User: The target is a UBC core domain-containing protein from Halobacteria, possibly one domain of it: MDEELSKTKMQKQVGDLESSPLPNQYGWELEEDGLNLFVTLPCPKDGTAYELKVNFDNFPQQAPSYQFTEKWPNCPNINEDKGICIDGTRECYTAFNHDERREDWDPDRFNLTTTLQKIYHLMRK

The starting binder is a nanobody: QVQLVESGGGLVQAGGSLRLSCAASGFDYDPFYMYWYRQAPGKEREWVAAILVDDDFSEYADSVKGRFTISRDNAKNTVYLQMNSLKPEDTAVYYCYVATNNHYWGQGTQVTVSA

This is the structural model for those sequences.
């Protein structure tokens, strides 16, 4: 039941993103596999392709996890050791101060489309 | 209830200028980006410009770079598109757009540039 609910909620998030003009505009390529979404992002600085894995385990009760699968872009705000910690990522609610941040997750406020826009903006730096 | 309302379109001769406005209301949380898109008759909708809502970052399509400027008045929750040196190929319906967990498009404003 929990996995099926998470998949249904994930599919809605991905569908909303796919029907937006943003993937075509930015050159994002998306592929679903179970509760994982793989997003290929051309680095806005040099066009180098990076693969971001978005994991929807127990979504929406917990935020999705965002991690690059292989190499990580050389960006000041993206940290391979601690992950991508911004509003809307699981890493921001569990990785640094695990108990105090969990209640700050709000699935009505934070979503896949906005979080990807923020990650992609960080990749410009 | 989210609303995006464009205004400022009209008929102008080539080489002229127009300033479009997009008034935003009804957002519970400020969007990260606001965008301008346009659609000419018989063509697909295309991106024109983007502005980061609370930063000074903006970007433009190559076809308008140097002629168009996107800006924001935070006090009015309004984004502007200043269009200078207009060409007949700029003729289109111009749309304001925000992507969050939903797609928000304005109704569009017509810009017609005569030769």
């Amino acid at each position: 039941m929990d996995e099926e609910l998470s998949k249904t909620k994930m599919q809605k998030q991905v569908g909303d993103l796919e029907s937006s003009p943003l993937p075509n505009q930015y050159g994002w390529e998306l592929e679903e596999d179970g509760l994982n979404l793989f997003v290929t992002l051309p680095c806005p600085k040099d066009g180098t392709a990076y693969e971001l894995k978005v994991n929807f385990d127990n979504f929406p009760q917990q935020a999705p996890s965002y991690q690059f699968t292989e190499k990580w872009p050389n960006c000041p705000n993206i940290n391979e050791d601690k992950g991508i910690c911004i509003d809307g990522t699981r890493e921001c609610y569990t990785a640094f101060n695990h108990d105090e941040r969990r209640e700050d997750w709000d699935p009505d406020r934070f979503n896949l489309t906005t979080t990807l826009q923020k990650i992609y903006h960080l990749m410009r730096k | 209830q989210v609303q995006l309302v464009e205004s400022g379109g009209g008929l102008v001769q080539a080489g002229g200028s127009l300033r479009l406005s997009c008034a935003a209301s009804g957002f519970d949380y400020d969007p990260f980006y606001m965008y301008w898109y346009r659609q000419a008759p018989g063509k697909e909708r295309e991106w024109v410009a983007a502005i980061l809502v609370d930063d000074d970052f903006s970007e433009y399509a190559d076809s308008v770079k140097g002629r168009f400027t996107i800006s924001r008045d935070n006090a009015k929750n309004t984004v502007y598109l200043q269009m200078n040196s207009l060409k007949p190929e700029d003729t289109a319906v111009y749309y304001c757009y925000v992507a969050t967990n939903n797609h928000y498009w304005g109704q569009g404003t017509q810009v017609t540039v005569s030769a």

Where do they meet?

Reply: The site is mostly helical. One stretch of the target presents D16, S19, S20, P21, L22, Q25 and Y26. Another runs from loop residues D108, R109 and N111 into a helix carrying T113, T114, Q117, K118, H121 and R124. The nanobody uses all three CDR loops and some framework residues. Numbering is sequential along each chain and follows no antibody scheme. All structures and effects on binding here are computed, not measured.

User: With the starting nanobody as the working design, what does Y97Q in CDR3 do?

Reply: Y97Q is predicted to weaken binding greatly. The tyrosine lies against target P21 and L22, whereas glutamine keeps only P21. Hydrogen bonds from binder Y37 to target Q25 and from binder H103 to the target's D16 backbone also disappear. A flexible, polar amide is probably a poor cover for this nonpolar patch.

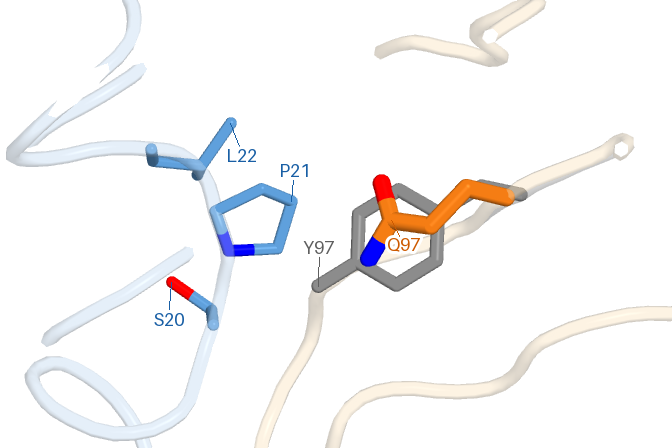
Y97Q is shown by target S20, P21 and L22, with the old side chain gray, the new one orange and target residues blue. These views use one predicted model apiece and draw its polar contacts as dashes; the text counts only contacts that most of the models share.

User: What about F57I in CDR2?

Reply: This candidate is a poorer predicted binder. Phenylalanine rests against target H121 and R124, while isoleucine only grazes H121. Binder E59 gains contact with R124, but that apparently cannot replace the broad face of the ring.

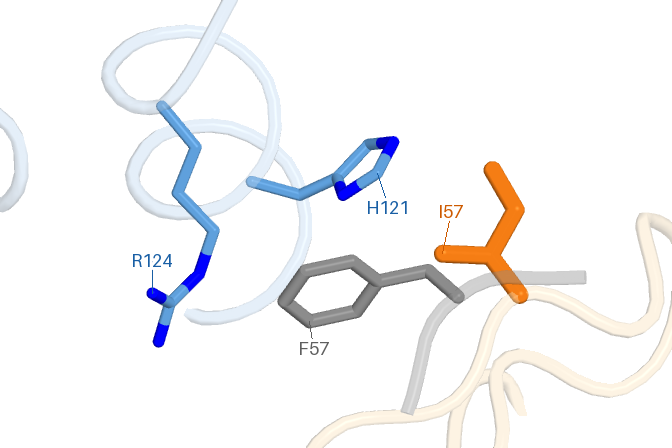
F57I is shown with target H121 and R124.

User: And A99M in CDR3?

Reply: Predicted affinity is lower with A99M. Methionine keeps alanine's contact with target L22 and reaches T113 and T114. Binder Y29 also gains target D108, and binder Y33 bonds to the target's K118 backbone. However, Y33 loses its hydrogen bond to target H121, and binder F32 leaves target Q117 and H121. This disturbance of CDR1 may outweigh the gains.

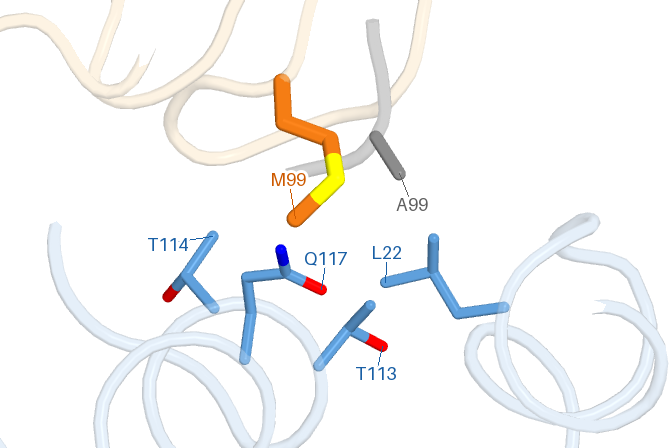
A99M appears beside target L22, T113, T114 and Q117.

User: How does Y33S in CDR1 fare?

Reply: It is predicted to bind more weakly. Tyrosine leans on target Q117 and hydrogen-bonds to H121, while serine just brushes Q117. Binder D55 picks up a bond to H121, but binder F32 loses that histidine and binder Y35 loses its bond to target Y26. Serine seems too short to span the gap.

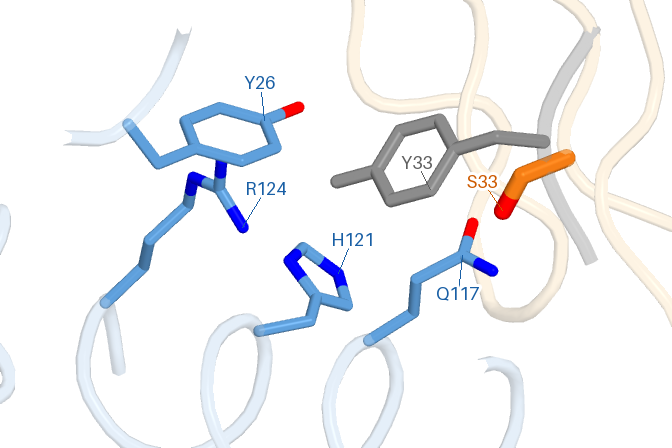
Y33S is drawn with target Y26, Q117, H121 and R124.

User: What happens with F57Y?

Reply: Predicted affinity is about the same, so F57 stays. Tyrosine preserves the contacts with target H121 and R124 and adds a hydrogen bond to R124, without evident benefit. Taken with isoleucine, this suggests that the aromatic ring is what counts.

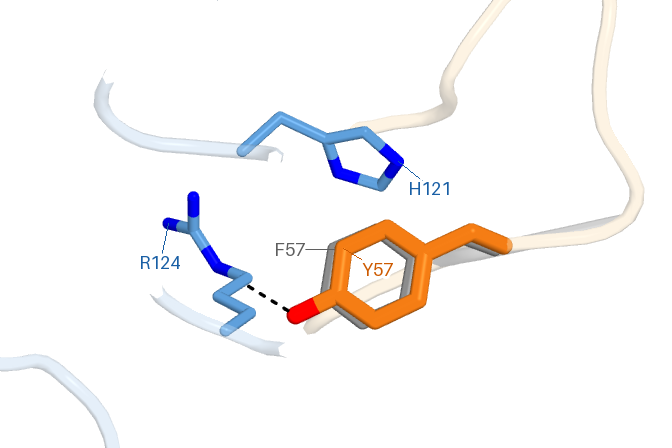
F57Y appears with target H121 and R124.

User: And Y97N?

Reply: Y97N makes a poorer predicted binder. Where tyrosine covers target P21 and L22, asparagine scarcely reaches P21. The backbone of binder A99 gains a hydrogen bond to target Q117, while binder Y35 loses its bond to target Y26. Again, an amide appears ill suited to this patch.

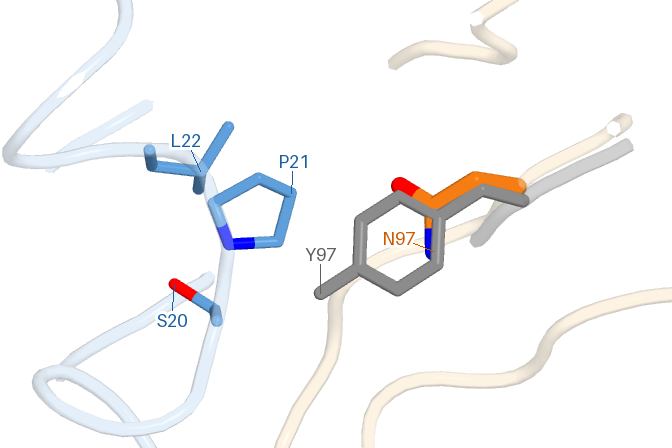
Y97N is shown beside target S20, P21 and L22.

User: What does F32Y in CDR1 do?

Reply: It leaves predicted binding essentially unchanged and is not carried forward. Phenylalanine touches target Q117, K118 and H121, and tyrosine keeps Q117 and K118. The histidine contact seems dispensable as long as a ring lies along those long side chains.

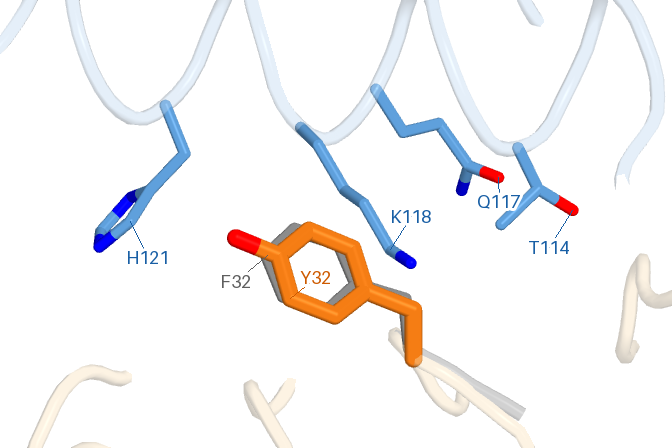
F32Y is drawn with target T114, Q117, K118 and H121.

User: How about Y33R?

Reply: This substitution is predicted to weaken binding. Arginine keeps a hydrogen bond to target H121 and adds one to Y26, but gives up tyrosine's packing against Q117. The backbones of binder A99 and T100 also bond to target Q117 and T113, respectively. Polar groups must shed water to pair up, so the new bonds may not repay the loss of the ring.

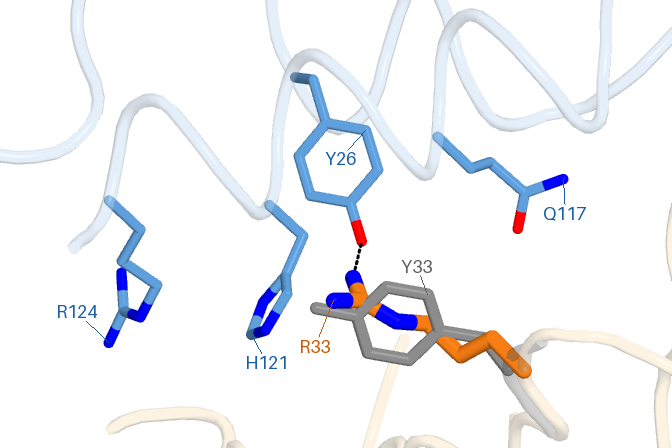
Y33R appears among target Y26, Q117, H121 and R124.

User: And F32I?

Reply: Predicted affinity is lower. Isoleucine retains target K118 and picks up T114, but loses phenylalanine's contacts with Q117 and H121. Since tyrosine does without H121, the likelier cost is losing Q117 or the flat ring itself.

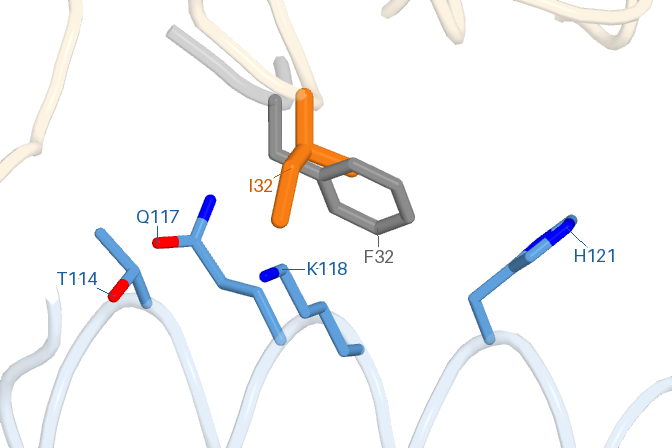
F32I is shown with target T114, Q117, K118 and H121.

User: What is the effect of Y97F?

Reply: This candidate is predicted to bind about as tightly as the working design, which keeps Y97. Phenylalanine holds target P21 but not L22, and the binder's A99 backbone gains a bond to target Q117. The hydroxyl thus looks optional. Glutamine also keeps only P21, so its penalty probably reflects the missing ring more than the missing L22 contact.

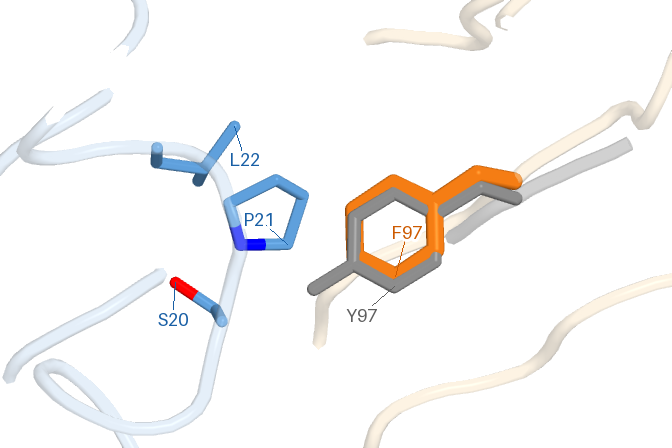
Y97F is drawn beside target S20, P21 and L22.

User: What about A99Y?

Reply: A99Y is predicted to strengthen binding, and it joins the working design. Alanine touches only target L22. Tyrosine gives that up to lie against D16, T113 and T114, and it hydrogen-bonds to D16. Methionine reaches the same threonines, so the advantage plausibly comes from engaging the aspartate while leaving the CDR1 contacts intact.

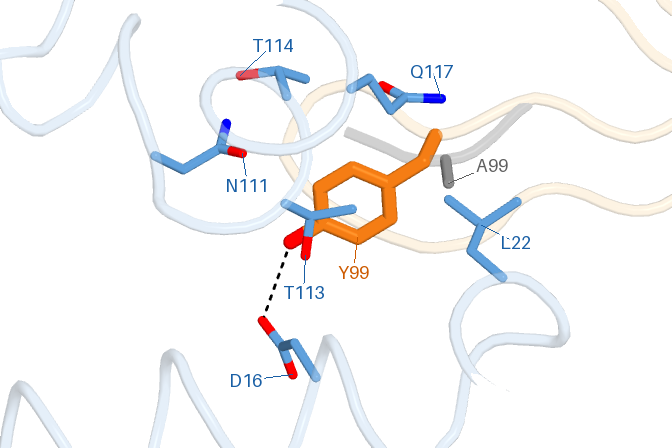
A99Y appears with target D16, L22, N111, T113, T114 and Q117.

User: On that background, what does Y35L in CDR1 do?

Reply: It gives a much poorer predicted binder. Tyrosine sits against target L22 and Q25 and hydrogen-bonds to Y26 and Q117. Leucine only skims L22, Q25 and Q117, and its side chain cannot form such bonds. Binder Y33 also loses its bond to target H121 and binder Y99 leaves target T114, though binder H103 gains contact with target D16. The ring's reach and its hydroxyl probably let Y35 tie both stretches of the site together.

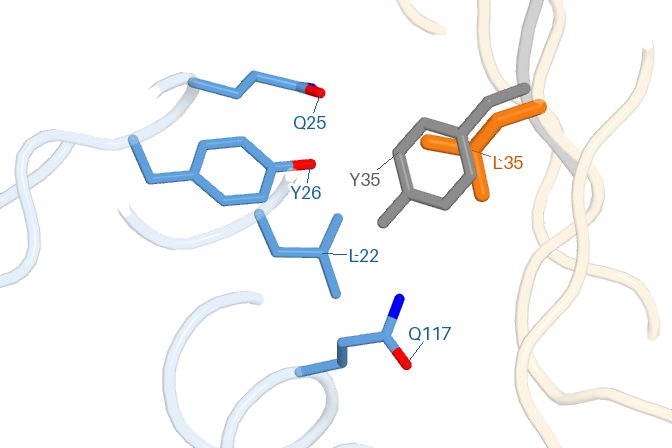
Y35L is shown with target L22, Q25, Y26 and Q117.

User: And D56G in CDR2?

Reply: Predicted affinity hardly moves, and D56 stays. Neither aspartate nor glycine has a lasting contact with the target, which fits the result. Binder E59 gains some packing against target R124, to no clear effect.

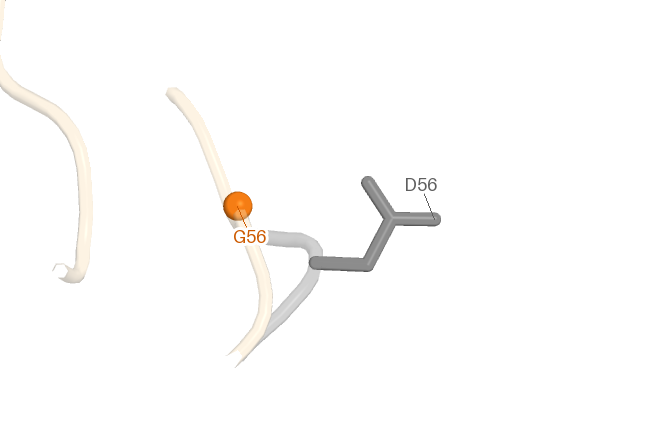
D56G is shown with no target residue near enough to draw.

User: How does N102G in CDR3 fare?

Reply: It is a comparable predicted binder and is not adopted. Asparagine has no stable target contact, and glycine merely grazes target D16. Binder N101 gains hydrogen bonds to target N111 and the D108 backbone, while binder T100 loses its backbone bond to N111 and binder Y99 leaves target T114. These shifts may cancel out.

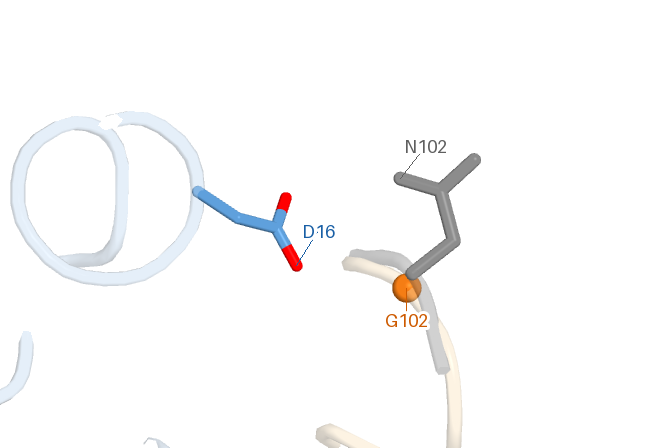
N102G is drawn near target D16.

User: What about its neighbour, with N101I?

Reply: Predicted binding is about level, so N101 remains. In the working design, this asparagine lightly touches target D16, D108 and N111. Isoleucine settles against R109 instead, while binder Y33 loses its packing with target Q117. The exchange appears to bring no net gain.

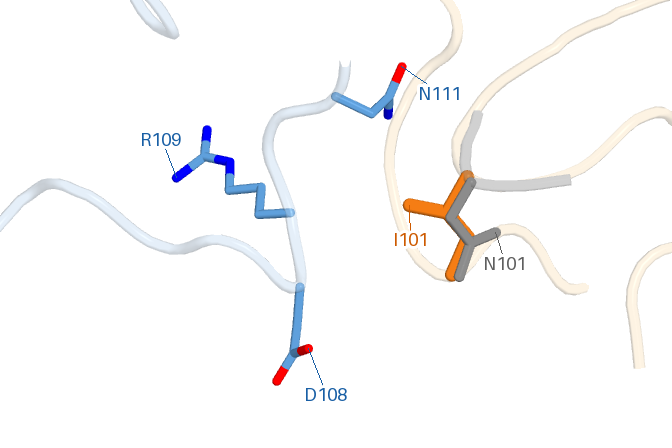
N101I appears beside target D108, R109 and N111.

User: And F32Q?

Reply: The F32Q candidate is predicted to bind more weakly. Glutamine maintains none of the ring's contacts with target Q117, K118 and H121. Binder Y33 trades its bond to H121 for one to the Q117 backbone, and binder Y35 loses its bond to target Y26. Binder D55 gains a hydrogen bond to H121 and a salt bridge to target K125, apparently too little to compensate. The variants at position 32 all point to a preference for an aromatic ring.

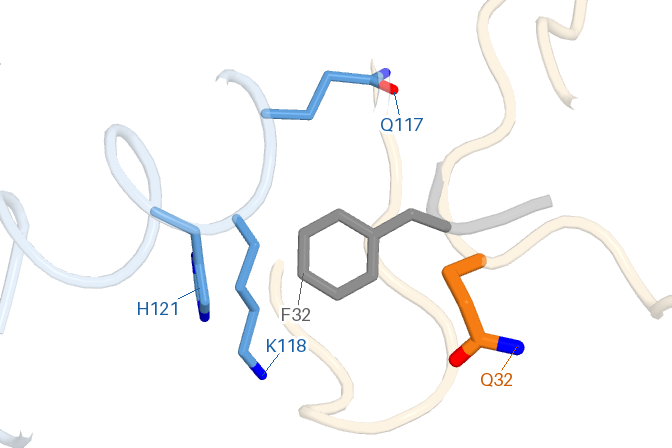
F32Q is shown with target Q117, K118 and H121.

User: What does T100N in CDR3 do?

Reply: It makes no appreciable difference to predicted affinity, and T100 is kept. The backbone bond to target N111 disappears, and asparagine finds no steady partner. Meanwhile binder N101 bonds to target N111 and the D108 backbone, binder H103 meets target D16, and binder Y99 leaves target T114. This part of the loop seems able to swap polar contacts at little cost.

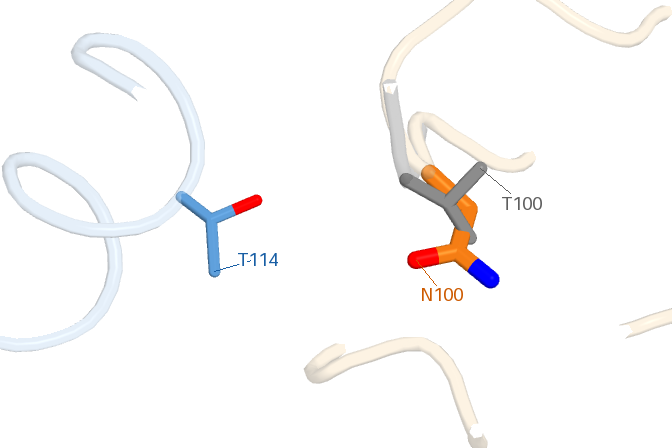
T100N is drawn near target T114.

User: How about Y97M?

Reply: Predicted affinity is far lower. Methionine keeps target P21 but loses L22. Binder H103 also loses its hydrogen bonds to target S19 and the D16 backbone, and simply rests against S19. Being nonpolar is evidently not enough at position 97, where a rigid ring may both cover the proline and support the surrounding loop.

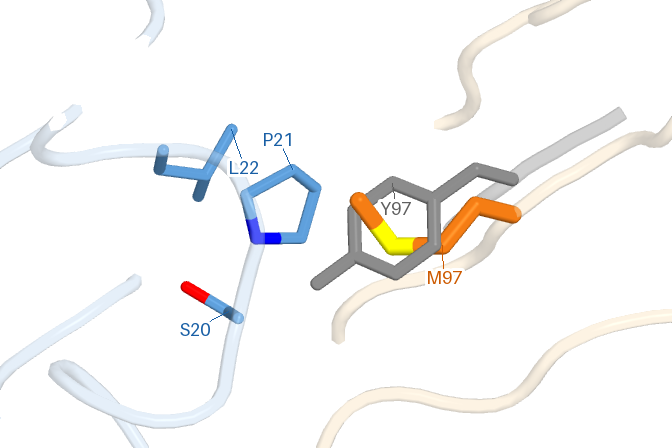
Y97M appears with target S20, P21 and L22.

User: And H103N in CDR3?

Reply: This candidate is predicted to bind more tightly and becomes the working design. Like histidine, asparagine hydrogen-bonds to target S19 and the D16 backbone and touches S20. Elsewhere, binder Y99 loses contact with target T114. The contacts do not explain the gain, although the smaller amide might make the same bonds with less strain.

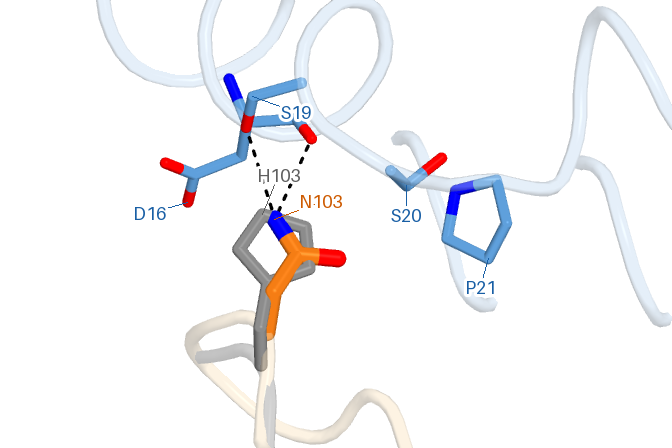
H103N is shown beside target D16, S19, S20 and P21.

User: Which design comes out best overall?

Reply: The nanobody carrying A99Y and H103N is a much better predicted binder than the starting one, and its interface is modelled with confidence. Its sequence is: QVQLVESGGGLVQAGGSLRLSCAASGFDYDPFYMYWYRQAPGKEREWVAAILVDDDFSEYADSVKGRFTISRDNAKNTVYLQMNSLKPEDTAVYYCYVYTNNNYWGQGTQVTVSA

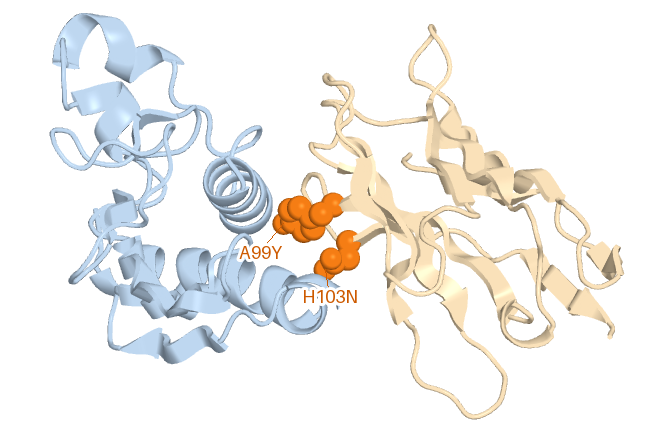
The final complex has the target in pale blue and the binder in pale orange, with the A99Y and H103N side chains as orange spheres.

User: What does this target want from a binder?

Reply: The predictions favor an aromatic core. Binder position 97 suits tyrosine or phenylalanine over target P21. Either ring also serves at 32, against target Q117 and K118, and at 57, against target H121 and R124. Tyrosine is favored where packing and hydrogen bonding combine: at 33 for target Q117 and H121, at 35 for target L22, Y26 and Q117, and at 99 for target D16 and T113. At 103, asparagine is preferred to histidine beside target D16 and S19. The salt bridge from binder E59 to target R124 persists, though no substitution tests it, and binder positions 56 and 100 to 102 tolerate the changes tried.

The predictions argue against replacing the core rings with aliphatic or polar side chains, above all at 35 and 97. They also disfavor methionine at 99, and new hydrogen bonds that come at the price of an existing ring's packing.